Residue replacements in a minibinder against a DUF2845 protein

The target was the DUF2845 domain-containing protein from Ferrimonas balearica.

Target sequence: MLLLTLLTFPAASYQKTLPSVRCGTHLIRIGDSLSALKRVCGKPLAIDSAGQQGKDYSYQFGRSGAITLIRVKQHRVTRIVMVR

Starting minibinder sequence: HLPPLSEEELEELERELRAARREFVREAREFLRREESGESALEPPEERNRRFGAVLGLFRFFSENVDYVPQLEEQKREMQQLMIRVAKKPVNSQ

Predicted complex (target, then binder):
Amino acid sequence: MLLLTLLTFPAASYQKTLPSVRCGTHLIRIGDSLSALKRVCGKPLAIDSAGQQGKDYSYQFGRSGAITLIRVKQHRVTRIVMVR
Amino acid sequence: HLPPLSEEELEELERELRAARREFVREAREFLRREESGESALEPPEERNRRFGAVLGLFRFFSENVDYVPQLEEQKREMQQLMIRVAKKPVNSQ
Repeated sequence: MLLLTLLTFPAASYQKTLPSVRCGTHLIRIGDSLSALKRVCGKPLAIDSAGQQGKDYSYQFGRSGAITLIRVKQHRVTRIVMVR
Repeated sequence: HLPPLSEEELEELERELRAARREFVREAREFLRREESGESALEPPEERNRRFGAVLGLFRFFSENVDYVPQLEEQKREMQQLMIRVAKKPVNSQ
């Protein structure tokens, strides 16, 4: 039952939730402040509402083509998702 | 600093990048249309995942190679915005 469900719903194969992400030589992790995010990773490609969960700050780090979505609520990073 | 390419290789790469951009825009817009209309929710998750992967693959190919063809850099910015819209569609939208 559970095994079959896992085989039929590999929904997140291109998106990976992470505890931290590297932008250049710097590391951003869950709990870091918004001001640290902006200082360390620079200008985001987009900032979008996440409703009650705050805002999503979107980046592309390096030439890999990966999009990284960084969610900020109450001035703190709460979620990091790498779209690879 | 990019590894050098011959003139022939650069011409072929430019053609491939222009084709990838056209295909990316078409595929990304179709992905978004299916998500926003609710059609994706009616199909097996594997189909959505395959379309997402195709969009992402085209985006990554373009992003990794566009520095060879600087006149296409503006297209990269437009593709980034579209890719962000694709990436933000929730996986469990039912």

All structures and binding outcomes described here were computed, and none was measured.

The first candidate made one change to the binder, F59I, and the predicted outcome was a large decline in binding. Phe59, on the binder's second helix, had rested against the target's Gln60, Gly65 and Ile67. With isoleucine there, the binder could not be placed reliably on the target. A glycine leaves backbone exposed for a flat ring to cover, and a shorter, branched side chain probably could not span that surface.

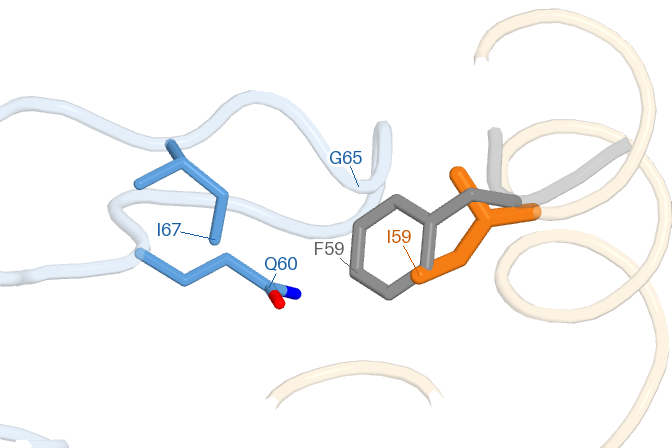
F59I beside target Gln60, Gly65 and Ile67, with the old side chain in gray, the new one in orange and target residues in blue. These views use one predicted model apiece and draw its polar contacts as dashes; the text counts only contacts that most of the models share.

The model said that F59V, again made from the starting design, greatly weakened the interface. It too gave no dependable complex. Valine has even less reach than isoleucine toward the target's Gln60, Gly65 and Ile67, and both branch at the beta carbon, which helices tend to disfavor. Hydrophobicity alone seemed insufficient here, and Phe59 stayed in the binder.

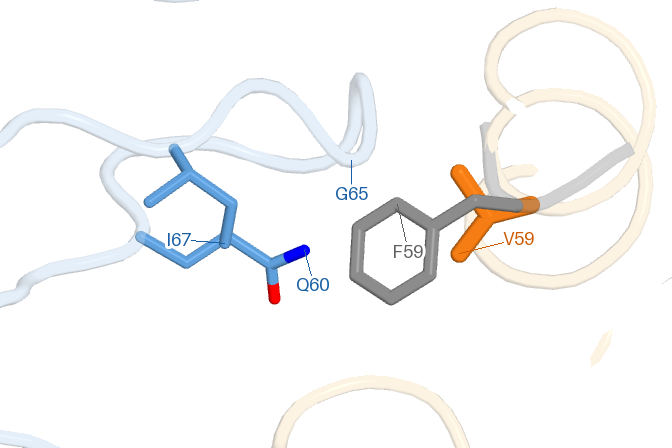
F59V with target residues Gln60, Gly65 and Ile67.

Against the parent sequence, G53I+A87H was predicted to bind far more weakly. Binder Gly53, on the second helix, had just grazed the target's Tyr14, while binder Ala87, on the third, had touched the target's Val83 and hydrogen-bonded through its backbone to Gln15. No trustworthy arrangement emerged for the candidate. Both replacements added bulk where the helices may have had little clearance, but their effects could not be separated.

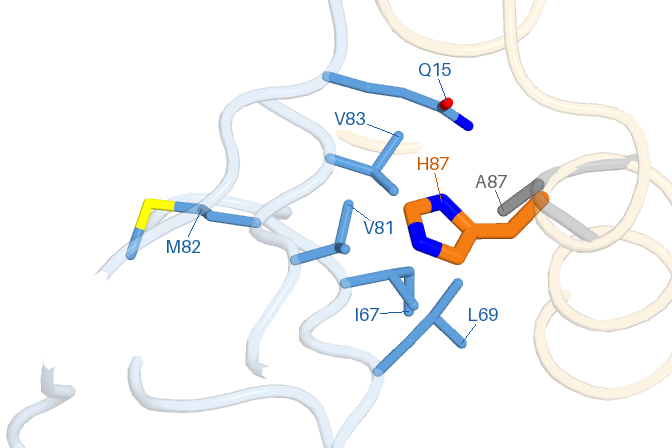
A87H laid onto the earlier design's pose, near target Gln15, Ile67, Leu69, Val81 and Val83.

With D67E, the modelled association seemed to hold. Asp67, on the binder's second helix, had formed a salt bridge with the target's Arg63. Glutamate kept that bridge and also lay against the arginine, as its extra methylene would allow. The added contact brought no evident advantage, and the replacement was not kept.

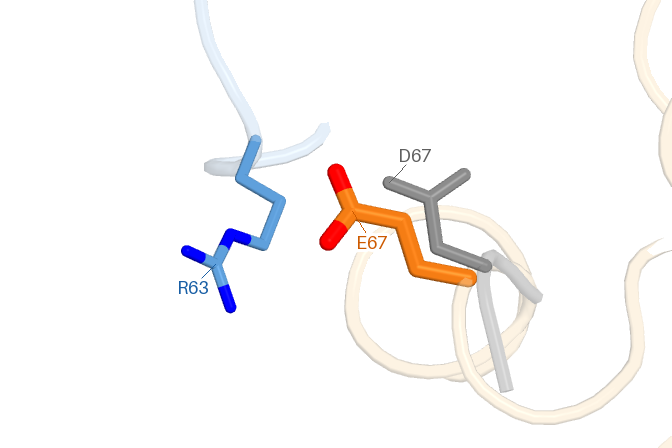
D67E next to the target's Arg63.

The next replacement was L2Y, in the loop at the binder's amino terminus, and computed binding was essentially unchanged. Leucine had only brushed the target's Arg63, whereas tyrosine leaned on it and made a hydrogen bond. Meanwhile binder Asp67 lost its salt bridge to the same arginine, so one interaction may simply have been traded for another. The parent sequence stood.

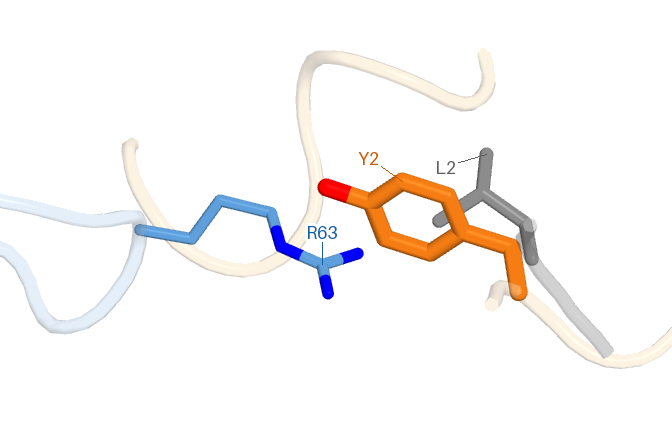
L2Y and the target's Arg63.

According to the model, G53S+I84T weakened the interface severely. Ile84, on the binder's third helix, had nestled among the target's strand residues Leu45, Ala46, Ser58 and Ile67. The candidate had no reliable docked structure to inspect. Threonine would cover less of that largely nonpolar patch and bring a hydroxyl into it, though serine might also have crowded the target's Tyr14. Either could have been responsible, and both were dropped.

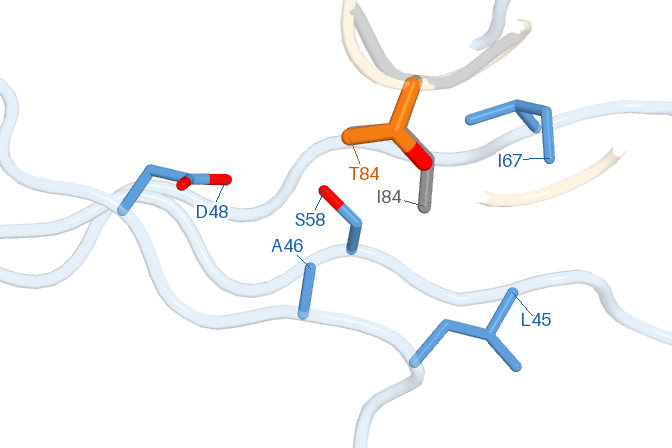
I84T laid onto the earlier design's pose, among target Leu45, Ala46, Asp48, Ser58 and Ile67.

Compared with the parent sequence, K88Q was about equivalent in predicted binding. Lys88, on the binder's third helix, had lain along the target's Asp48 and Leu69 and formed a salt bridge with its Asp56. Glutamine lost the bridge but kept Leu69 and hydrogen-bonded to Asp48, which also paired with binder Arg85. Elsewhere, binder Phe59 and Arg60 lost contacts with the target loop at Ser64 and Gly65. Gains and losses apparently balanced, and lysine remained.

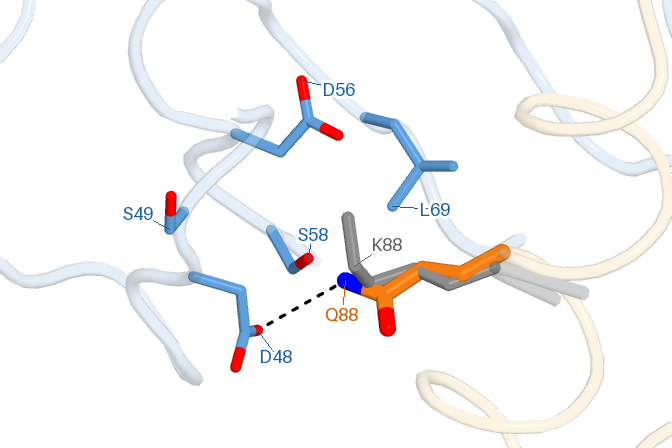
K88Q with target Asp48, Ser49, Asp56, Ser58 and Leu69.

With K88R, the predicted association improved greatly. Arginine preserved what lysine had done at the target's Asp48, Leu69 and Asp56, while also settling against Asp56 and donating a hydrogen bond to the backbone of target Ser49. Its broad guanidinium group can engage several acceptors at once, which probably suited this acidic stretch of strands. This candidate became the parent sequence.

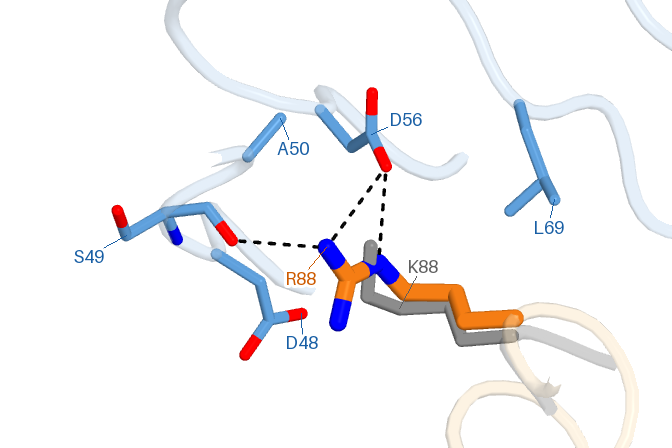
K88R with target Asp48, Ser49, Ala50, Asp56 and Leu69.

The binder then received D67E+R88A, and the computed outcome was a steep decline. The model could no longer settle on a binding arrangement. Alanine could not supply the contacts that binder Arg88 had made with the target's Asp48, Ser49, Asp56 and Leu69. Binder Asp67 scarcely reached the target's Arg63 in this parent, and D67E alone had earlier been neutral, so losing the arginine was the likelier cause. Neither replacement was kept.

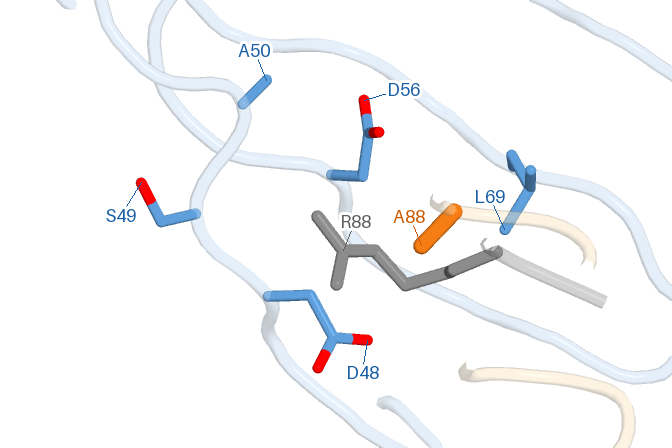
R88A beside target Asp48, Ser49, Ala50, Asp56 and Leu69.

The model said that Q71E+P90V greatly strengthened the interface. Binder position 71, in a loop, made no lasting target contact before or after, and the new Val90 on the third helix only skimmed the target's Gln15. The gains appeared next door, where binder Val91 now met the target's Leu69 and Val81, and binder Asn92 hydrogen-bonded to the target's Arg71. Binder Phe52 and Ala87 gave up their contacts with target Gln15. Removing a proline may have let the end of the helix seat better, although neither replacement was tested alone. Both joined K88R in the parent sequence.

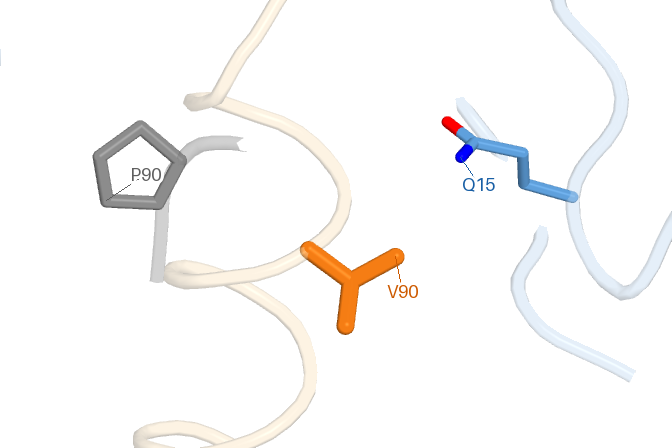
P90V near target Gln15, with the old binder laid onto the new pose.

Set against this new parent sequence, D67Q came out about equal in predicted binding. Binder Asp67 now both touched the target's Arg63 and formed a salt bridge with it, and neutral glutamine kept only the packing. Binder Asn49 also gained a hydrogen bond to the backbone of target Ala12. The charge pair seemed dispensable, but the candidate was not adopted.

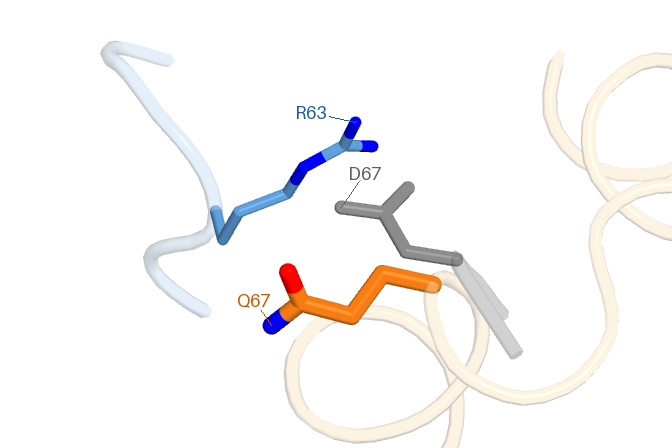
D67Q alongside the target's Arg63.

With L56T, the computed association appeared to hold. Leu56, on the binder's second helix, had contacted the target's Tyr14, Val83 and Arg84, and the smaller threonine retained only Arg84. Binder Phe52 now reached that arginine too, and binder Met83 and Ala87 met the target's Ile67, while binder Arg88, Val91 and Asn92 gave up some contact. The interface seemed to absorb the change by redistributing its packing, and leucine was retained.

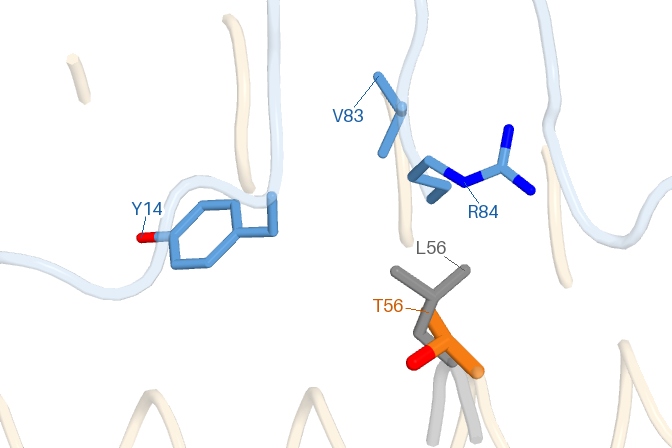
L56T with target Tyr14, Val83 and Arg84.

Another candidate introduced D67P, with no appreciable change in predicted binding. Proline stayed against the target's Arg63 without the salt bridge. Binder Asn49 gained a hydrogen bond to the backbone of target Ala12, and binder Met83 and Val91 reached the target's Ile67 and Gln15, respectively. Proline often disrupts a helix, but this position may lie close enough to the end to tolerate it. It was not carried forward.

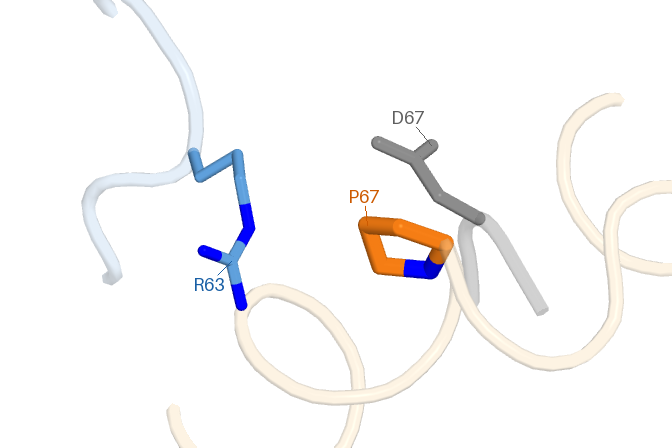
D67P next to the target's Arg63.

In the model, D67N+N92L weakened the interface sharply. Asn92, on the binder's third helix, had hydrogen-bonded to the target's Asp56, Arg71 and Arg79, whereas leucine made only glancing contact with Arg71. Binder Asn67 still touched target Arg63 but lacked the salt bridge, and binder Phe59 slipped off target Gly65. Given the earlier tolerance at binder position 67, the lost hydrogen bonds were the more plausible cause, though N92L was not isolated. The pair was discarded.

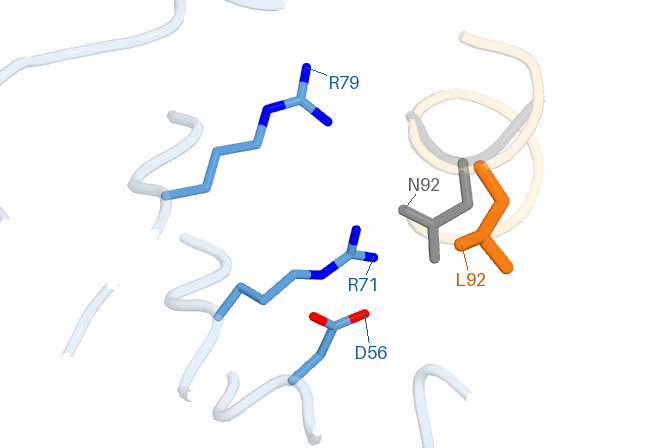
N92L with target Asp56, Arg71 and Arg79.

Relative to the parent sequence, V90A+N92V was predicted to bind more weakly. Alanine at binder position 90 grazed the target's Gln15 much as valine had, but Val92 made no persistent contact in place of the asparagine's bonds to target Asp56, Arg71 and Arg79. Binder Val91 picked up target Gln15, and binder Phe59 again lost target Gly65. This also suggested that a nonpolar side chain was poorly matched to the charged cluster, although V90A may have contributed. Neither was kept.

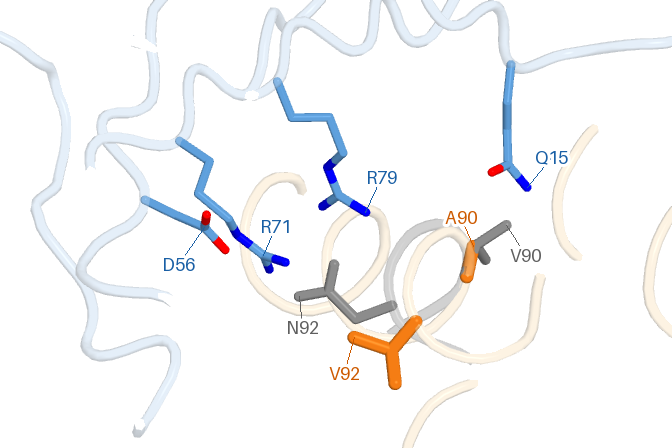
V90A+N92V with target Gln15, Asp56, Arg71 and Arg79.

With R88N, the modelled association deteriorated. Asparagine only just reached the target's Asp48, Asp56, Ser58 and Leu69, losing the arginine's close packing, its salt bridge and its bond to the backbone of target Ser49. Since uncharged glutamine had earlier matched lysine, length probably mattered here as well as charge. The binder kept Arg88.

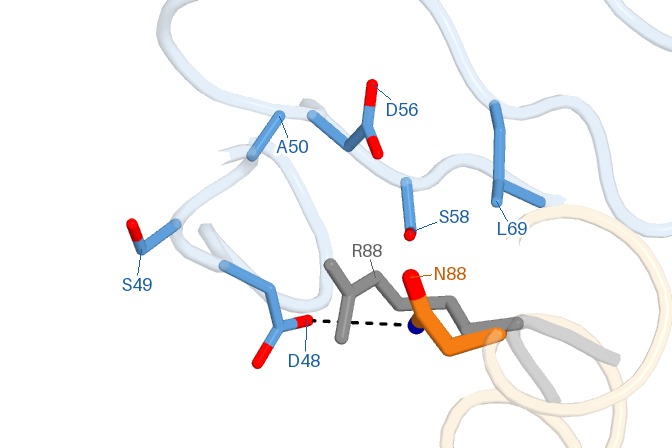
R88N among target Asp48, Ser49, Ala50, Asp56, Ser58 and Leu69.

The replacements R60S+Q94H were made, and predicted binding stayed about the same. Arg60, on the binder's second helix, had lightly touched the target's Ser64, Gly65 and Arg84, while serine brushed only Gly65. At the binder's tail, histidine lost the faint contact of Gln94 with target Gln15. Binder Ser63 and Glu64 gained hydrogen bonds to the backbone of the target loop around Arg63, but these brought no net benefit, and the parent sequence stood.

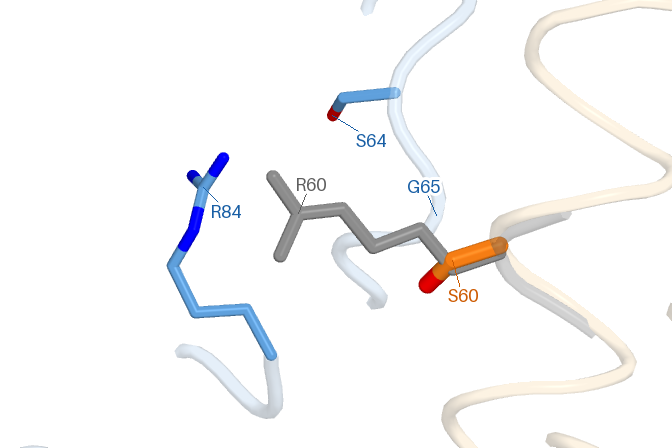
R60S near target Ser64, Gly65 and Arg84.

The best design overall carried Q71E+K88R+P90V. It was predicted to bind far better than the starting design, and its interface was modelled with confidence.

Final minibinder sequence: HLPPLSEEELEELERELRAARREFVREAREFLRREESGESALEPPEERNRRFGAVLGLFRFFSENVDYVPELEEQKREMQQLMIRVARKVVNSQ

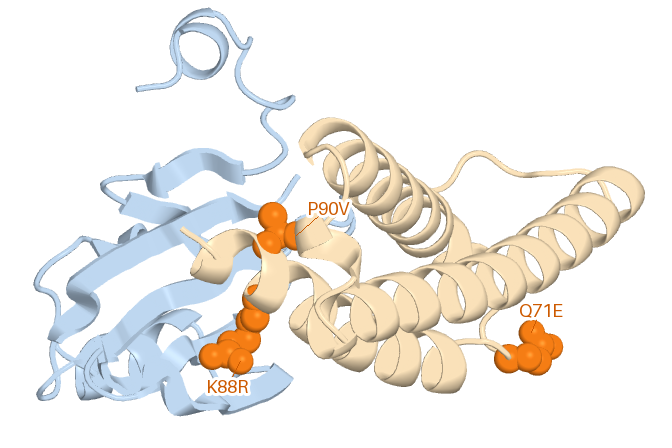
The whole final complex, with the target in pale blue, the binder in pale orange and the side chains of Q71E+K88R+P90V as orange spheres.

Taken together, the predictions favored a binder that laid two helices against the target, with nonpolar packing flanked by polar contacts. Binder position 59 preferred phenylalanine over the target's Gln60, Gly65 and Ile67. Position 88 did best with arginine, long and charged enough to engage the target's Asp48, Ser49 and Asp56. Position 92 appeared to want a side chain that both donates and accepts hydrogen bonds, as asparagine did with the target's Asp56, Arg71 and Arg79. Binder Glu71 and Val90 were favored as a pair, with which Val91 reached the target's Leu69 and Val81, and binder Ile84 covered the patch around target Leu45 in both the starting and final designs.

The predictions disfavored beta-branched aliphatic residues at binder position 59 and short side chains at 88. On the weaker evidence of paired replacements, they also argued against enlarging Gly53 or Ala87, making Ile84 smaller and polar, or making Asn92 hydrophobic. Binder positions 2, 56, 60, 67 and 94 tolerated what was tried without any predicted gain, and reworking contacts around the target's Arg63 offered little.